User: The target is an HPF/RaiA family ribosome-associated protein from Lysobacter.

Target sequence: MPYTPEQIEAEFQRLSATLARVQARAGRGLDYELERRLDAHRRTLSDMVGADGAVLVLDTVNAGKQAMGQERPGDYLAAMETSRRTLALVLRRLRHRAEAA

Starting antibody Fv, with chains H: and L: each numbered sequentially: VH: DVQLQESGPSLVKPSQTLSLTCSVTGDFNEFTPISWIRKFPGNRLEYMGYVFDDLFRKYNPSLKSRISITRDTSKNQYYLDLNSVTTEDTATYYCANAQYDYWGQGTLVTVSA VL: DIVLTQSPATLSVTPGNSVSLSCRASQSISDLLHWYQQKSHESPRLLIKYASTLVSGIPSRFSGSGSGTDFTLSINSVETEDFGMYFCQQLSGLPRTFGGGTKLEIK

Modelled complex:
Amino acid sequence: MPYTPEQIEAEFQRLSATLARVQARAGRGLDYELERRLDAHRRTLSDMVGADGAVLVLDTVNAGKQAMGQERPGDYLAAMETSRRTLALVLRRLRHRAEAA
Amino acid sequence: DVQLQESGPSLVKPSQTLSLTCSVTGDFNEFTPISWIRKFPGNRLEYMGYVFDDLFRKYNPSLKSRISITRDTSKNQYYLDLNSVTTEDTATYYCANAQYDYWGQGTLVTVSA
Amino acid sequence: DIVLTQSPATLSVTPGNSVSLSCRASQSISDLLHWYQQKSHESPRLLIKYASTLVSGIPSRFSGSGSGTDFTLSINSVETEDFGMYFCQQLSGLPRTFGGGTKLEIK
Repeated sequence: MPYTPEQIEAEFQRLSATLARVQARAGRGLDYELERRLDAHRRTLSDMVGADGAVLVLDTVNAGKQAMGQERPGDYLAAMETSRRTLALVLRRLRHRAEAA
Repeated sequence: DVQLQESGPSLVKPSQTLSLTCSVTGDFNEFTPISWIRKFPGNRLEYMGYVFDDLFRKYNPSLKSRISITRDTSKNQYYLDLNSVTTEDTATYYCANAQYDYWGQGTLVTVSA
Repeated sequence: DIVLTQSPATLSVTPGNSVSLSCRASQSISDLLHWYQQKSHESPRLLIKYASTLVSGIPSRFSGSGSGTDFTLSINSVETEDFGMYFCQQLSGLPRTFGGGTKLEIK
């Protein structure tokens, strides 16, 4: 079954919430539970957005993981936020295409 | 099906800018990110970076000061610019789609005086 | 940078026999590893994505396994068309990196 725009938006919001927790913990080392949640989000959201959008999902998740492991995480947090914002724009475009159908 | 094709000069002089075009045809959408990868003599592959539409670019940090990957939003064309080249930039340059299941044929660029 | 070490550098095999190619990462990359084949004068061809997922259109004699740091590409009953270079690529670290390759050649 294809995903509804509401399901995709809900998963994106869950990813965004997990990334907010990553930002709060940035530079304190890897958190196994947050890593597991990020990997789950990656797999689910990549399936929802398709192959082209999946590269942004992957880069967003990878930046988040790297920020947790870095003593100076700022560049990774910036990359994470840029990728997340771009993904939000892509999802808005996908929603518009679905509504036109 | 998607088809990709690299084009541009095959010879570039040191200190100049290497400029290549990736033309995309077939079943293509506006969200398709395009990556550039190069293969040096001796079979070493290097990921150079990608552009996602006109929204986002990510580059290999080793090239960050010299590389620009862009898209013409009015065409299905993507561009690689690599500034201040040396003979060490001699390589076969490829463009590829997001899943890496479609690659161009590659174009050999030689940097020589 | 995450270093991917492929071994052996060259593997000689008689068609019909089976082989395994190794890719070892310098740090954990989860399952974020792709495998490619590249024949002379051709572009790379994606065989396996995410360590173990066979790409549509790739023969079932190819398979991938591993997670973390140790990854294996297996070819059951090598055919003459399989000779060429094989590369692994990791997608976990920045930048994405490739291994040095394994040359599969006829014995």

Expert: All structures and outcomes here come from computational prediction, and none is measured in an experiment.

User: L:Ser30 only grazes the target's Asp39. What outcome would you anticipate from L:S30R?

Expert: A decline in predicted binding. The arginine forms salt bridges with Glu35 and Asp39 but sits near Lys65, while H:Phe31 and H:Phe52 lose some packing. Repulsion and that lost packing may outweigh the new ion pairs.

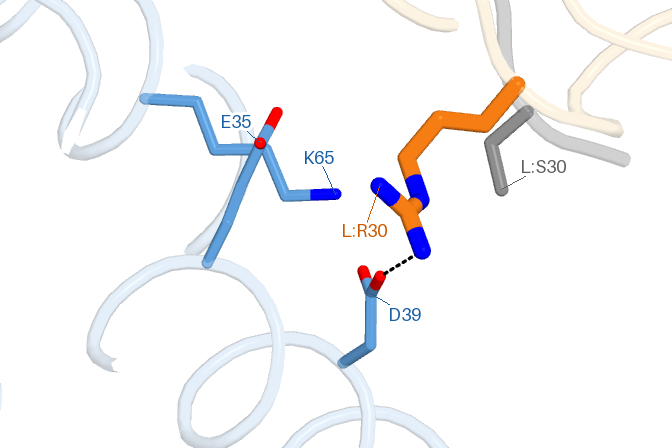
L:S30R beside Glu35, Asp39 and Lys65, with the old side chain gray, the new one orange and target residues blue. Dashes in these pictures mark polar contacts in a single prediction; the discussion ignores those that don't recur across predictions.

User: H:Leu55 rests against Arg93, and the backbone of L:Ser92 hydrogen-bonds to Asn62. What happens to affinity with H:L55F and L:S92P together?

Expert: Predicted affinity falls. H:Phe55 finds no stable contact, and although L:Pro92 touches Asn62, both it and L:Leu91 lack the earlier backbone bonds to that residue. Proline may distort the loop, but either change could be responsible.

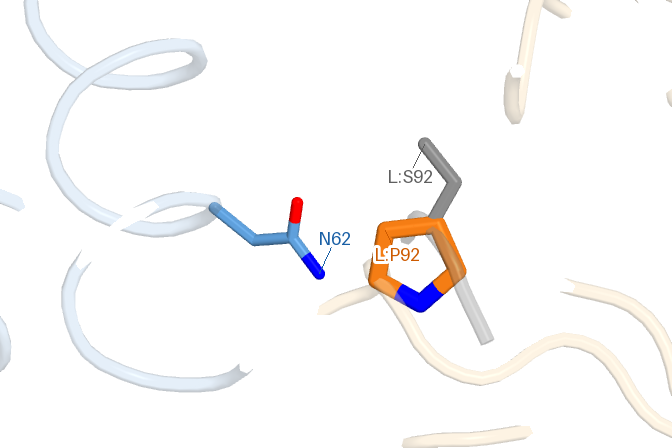
L:S92P with the target's Asn62.

User: H:Pro33 sits against Asp52 and Val55, while L:Leu91 contacts Leu58 and bonds to Asn62 through its backbone. Would H:P33H with L:L91S compromise the binder's hold?

Expert: Yes, the predicted hold is far weaker. No reliable pose emerges, so the new contacts are unknown. Replacing two nonpolar contact residues with polar ones plausibly undermines the interface, though their effects cannot be separated.

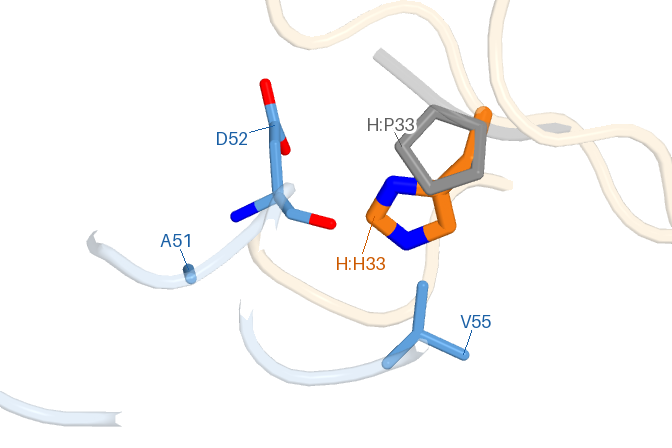
H:P33H laid onto the earlier design's pose, near Ala51, Asp52 and Val55.

User: H:Asp53 forms a salt bridge with Arg93. Does H:D53S cost us anything?

Expert: No real cost; predicted binding holds. The serine has no lasting target contact, and H:Phe52 slips off Asp52. The bridge seems dispensable, perhaps because water competes for both charges.

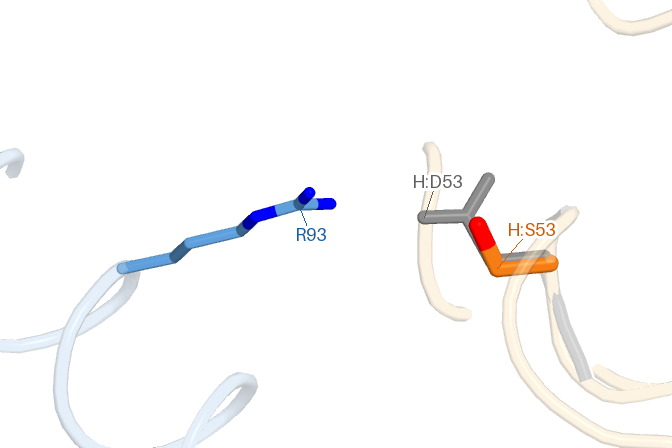
H:D53S with the target's Arg93.

User: Back to L:Ser92 and its backbone bond to Asn62: does L:S92H alone leave binding intact?

Expert: No, it impairs predicted binding. The histidine keeps that bond and adds packing against Lys65, so the contacts do not explain the decline.

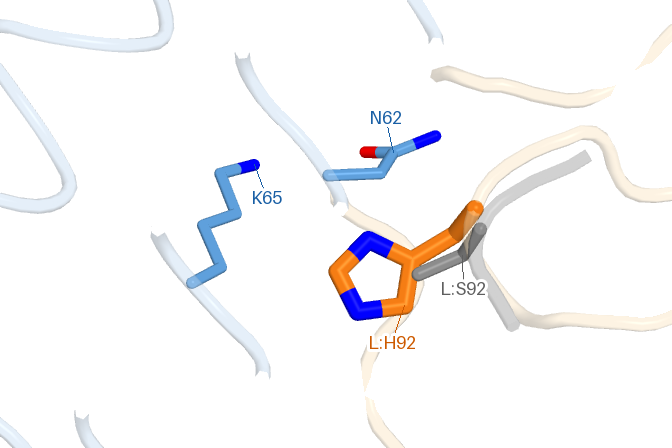
L:S92H with Asn62 and Lys65.

User: L:Leu94 just brushes Gln66. Does L:L94E tighten or loosen the complex?

Expert: It tightens the modelled complex, and this variant becomes the running best. The glutamate makes no consistent target contact, leaving the gain unexplained. Possibly a charged residue suits this spot better than a leucine with little to pack against.

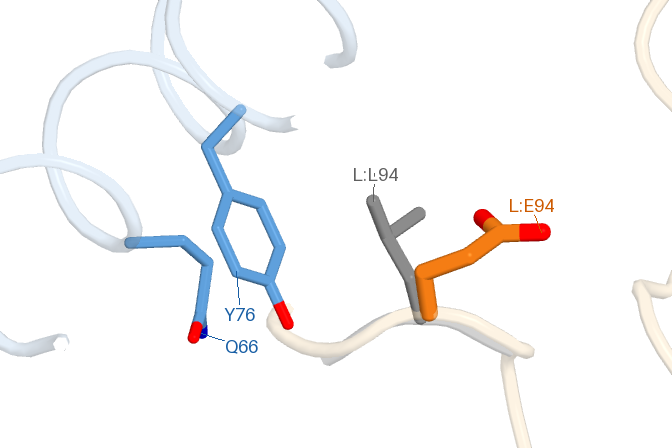
L:L94E near Gln66 and Tyr76.

User: H:Thr32 touches and hydrogen-bonds to Asp52, and H:Pro33 lies against Asp52 and Val55. What would you expect from adding H:T32N and H:P33D?

Expert: A large decline in predicted binding, with no trustworthy pose. An aspartate could repel Asp52 and would be a poor partner for Val55. Both variants that replace H:Pro33 fare very badly, which suggests it matters, although each carries a second change.

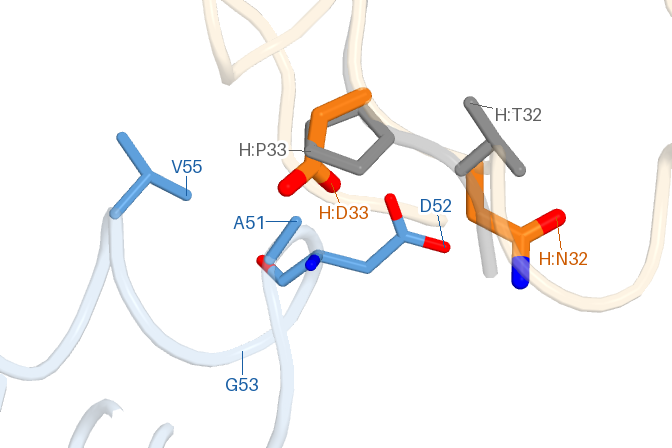
H:T32N and H:P33D laid onto the earlier design's pose, near Ala51, Asp52, Gly53 and Val55.

User: How does affinity respond if only H:Thr32, with its bond to Asp52, is replaced, by H:T32E?

Expert: Predicted affinity falls. The glutamate lies against Ala51 and the bond to Asp52 is gone. H:Pro33 also loses Asp52, and H:Phe52 trades Val55 for Thr86. A negative charge so close to Asp52 probably displaces the loop.

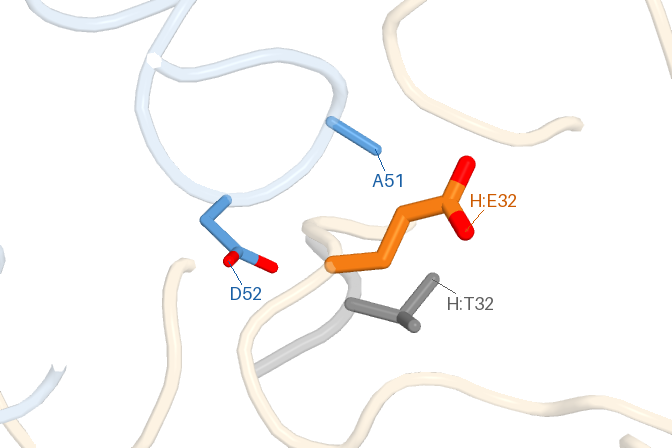
H:T32E with Ala51 and Asp52.

User: H:Asn29 hydrogen-bonds to Asp52, and H:Phe56 covers Leu56, Thr82 and Thr86 in the running best. Would H:N29T with H:F56Y weaken the hold?

Expert: Unlikely; the hold is predicted to tighten, making this the running best. H:Thr29 preserves the bond, H:Tyr56 keeps the ring's contacts and also reaches Ser83, and H:Leu55 picks up Leu89. Tyrosine may suit a patch mixing leucine with hydroxyl side chains, but neither change can be credited alone.

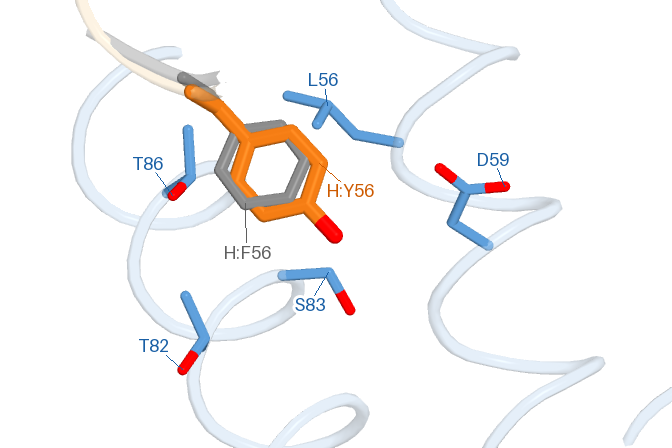
H:F56Y among Leu56, Asp59, Thr82, Ser83 and Thr86.

User: H:Tyr56 now spans that patch, and L:Asp31 pairs with Arg42 and Arg43. Is there a price for H:Y56R with L:D31E?

Expert: Yes, predicted binding drops. L:Glu31 retains both salt bridges. H:Arg56 keeps Leu56 and pairs with Asp59, but gives up Thr82, Ser83 and Thr86, while H:Tyr50, H:Phe52 and H:Leu55 each lose some packing. Losing the ring is the likelier cause, though it is not isolated.

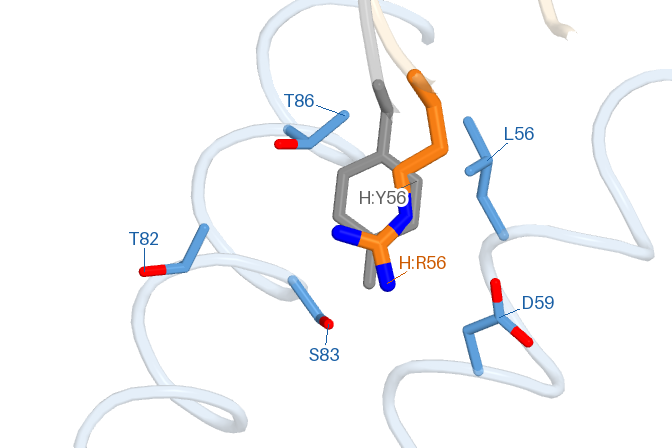
H:Y56R among Leu56, Asp59, Thr82, Ser83 and Thr86.

User: L:Ser30 lightly touches Asp39, Arg43 and Lys65, and L:Tyr50 skims Arg42. Does binding survive L:S30D with L:Y50F?

Expert: It is predicted to suffer. L:Asp30 pairs with Lys65 but lies close to Asp39, L:Phe50 has no persistent contact, and L:Asp31 loses both arginine bridges. The mixed charges facing L:30 may make either sign awkward there, although L:Y50F could also contribute.

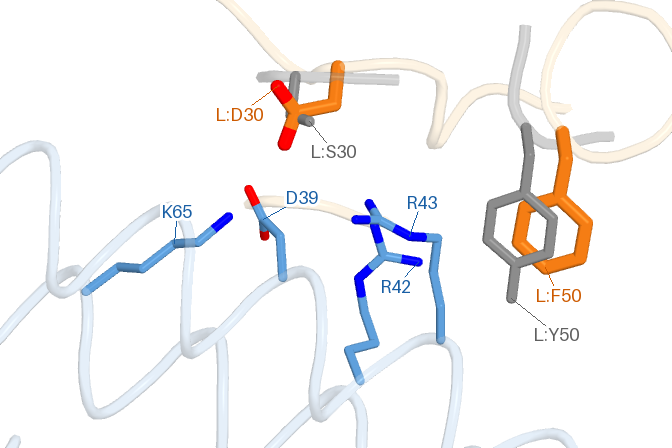
L:S30D and L:Y50F near Asp39, Arg42, Arg43 and Lys65.

User: H:Thr32 still hydrogen-bonds to Asp52, as the L:Ser92 backbone does to Asn62. Do H:T32F and L:S92A tighten or loosen the complex?

Expert: They tighten the modelled complex, giving a new running best. H:Phe32 and L:Ala92 bond to those same partners through their backbones, so neither hydroxyl appears necessary. H:Ala98 gains packing on Val55, while H:Phe52 leaves Gly53. A slightly different seating may help, but which change matters is unresolved.

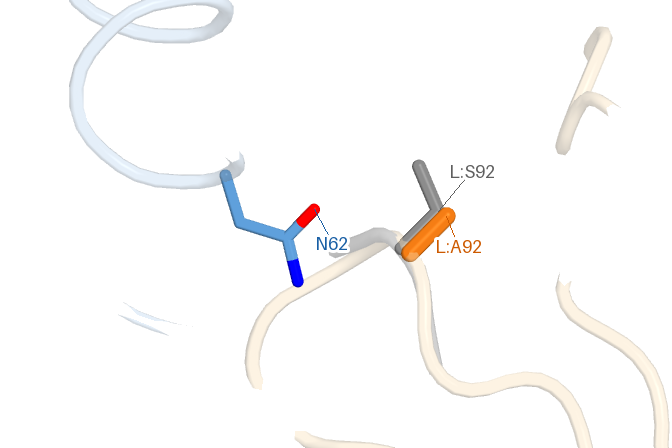
L:S92A with the target's Asn62.

User: H:Tyr100 has no regular contact with the target. What would you anticipate from H:Y100F?

Expert: Essentially no change in predicted binding, so the running best stays. The phenylalanine is also out of contact, though H:Leu55 settles against Arg93. The hydroxyl probably contributes little to the interface.

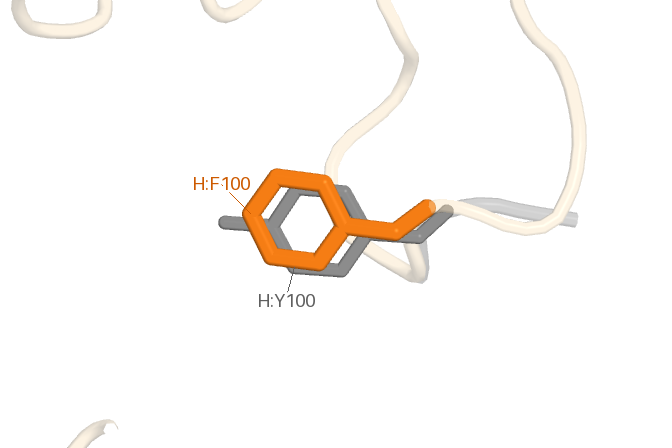
H:Y100F, with no target residue close enough to be drawn.

User: H:Phe52 nestles against Asp52, Val55, Leu56 and Val90. What does H:F52I do to affinity?

Expert: Predicted affinity holds steady, and the change is not kept. The isoleucine retains only Leu56, and H:Gln99 loses its bond to the Ala51 backbone. However, the H:Phe31 backbone now bonds to Asp52 and H:Lys58 pairs with Asp59, which may compensate.

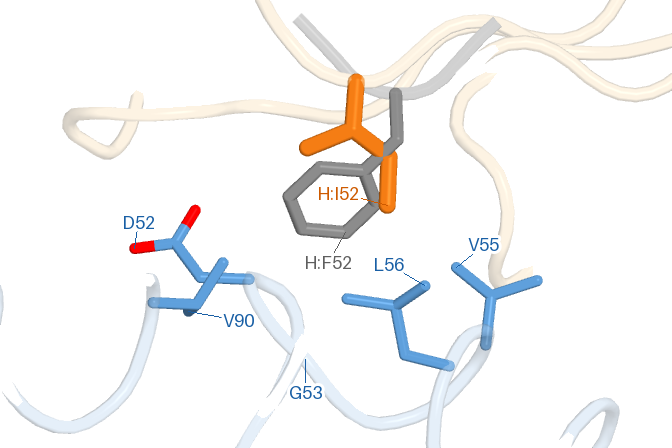
H:F52I among Asp52, Gly53, Val55, Leu56 and Val90.

User: L:Ala92 holds Asn62 through its backbone. Would L:A92Q compromise the binder's grip?

Expert: Unlikely; the predicted grip stays about the same, and so does the running best. The glutamine keeps the backbone bond and both touches and hydrogen-bonds to Lys65, while L:Ser30 bonds to Asp39. These extra polar contacts may only repay the cost of shedding water.

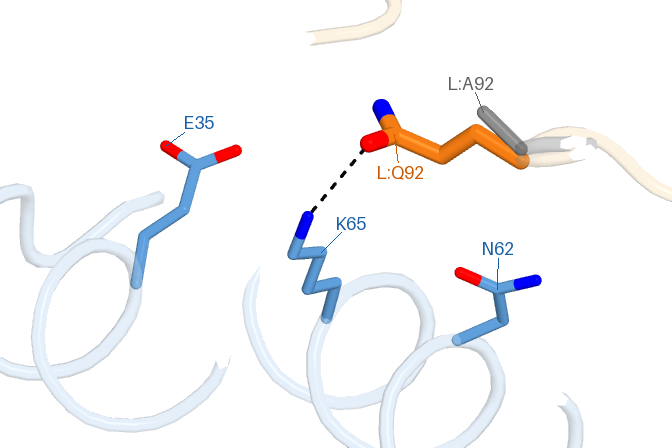
L:A92Q near Glu35, Asn62 and Lys65.

User: Which design is best overall, and what does this target want from a binder?

Expert: The best carries H:N29T, H:T32F, H:F56Y, L:S92A and L:L94E. It is predicted to bind far better than the start, with a confidently modelled interface.

Final sequence: VH: DVQLQESGPSLVKPSQTLSLTCSVTGDFTEFFPISWIRKFPGNRLEYMGYVFDDLYRKYNPSLKSRISITRDTSKNQYYLDLNSVTTEDTATYYCANAQYDYWGQGTLVTVSA VL: DIVLTQSPATLSVTPGNSVSLSCRASQSISDLLHWYQQKSHESPRLLIKYASTLVSGIPSRFSGSGSGTDFTLSINSVETEDFGMYFCQQLAGEPRTFGGGTKLEIK

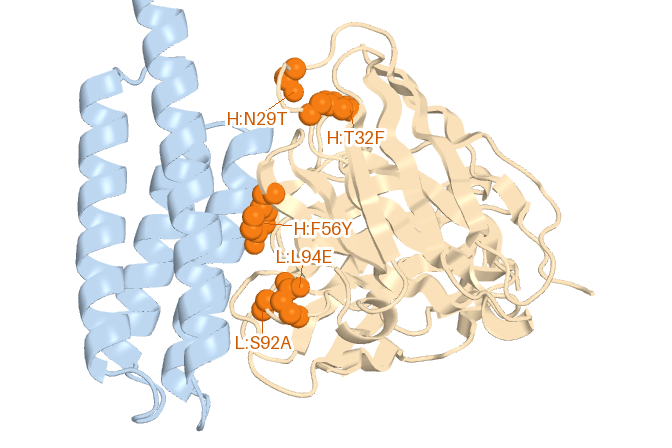
The final complex, with the target pale blue, the binder pale orange and side chains that differ from the start as orange spheres.

The predictions favor nonpolar coverage of the target's helices: H:Pro33 and H:Tyr50 on Val55, a hydrophobic H:52 on Leu56, an aromatic H:56 across Leu56, Thr82, Ser83 and Thr86, and L:Leu32 and L:Leu91 on Leu58. H:Phe31 covers Val90 and Arg93. Of these, H:Tyr50, L:Leu32 and H:Phe31 are never varied, so their importance is inferred from contacts alone.

Around that packing, the favored design hydrogen-bonds to Asp52 through H:Thr29 and the H:32 backbone, and to Asn62 through the backbones of L:91 and L:92, where alanine or glutamine serves at the latter. An acidic L:31 meets Arg42 and Arg43, L:Arg96 pairs with Asp59, and glutamate is preferred to leucine at L:94. The bridge from H:Asp53 to Arg93 looks optional.

The predictions argue against glutamate at H:32, arginine at L:30 and histidine at L:92. From paired changes, they also caution against replacing H:Pro33 or L:Leu91 with polar residues, losing the ring at H:56, and placing proline at L:92 or aspartate at L:30. A new salt bridge is no guarantee of better predicted binding, especially when existing contacts are lost to make it.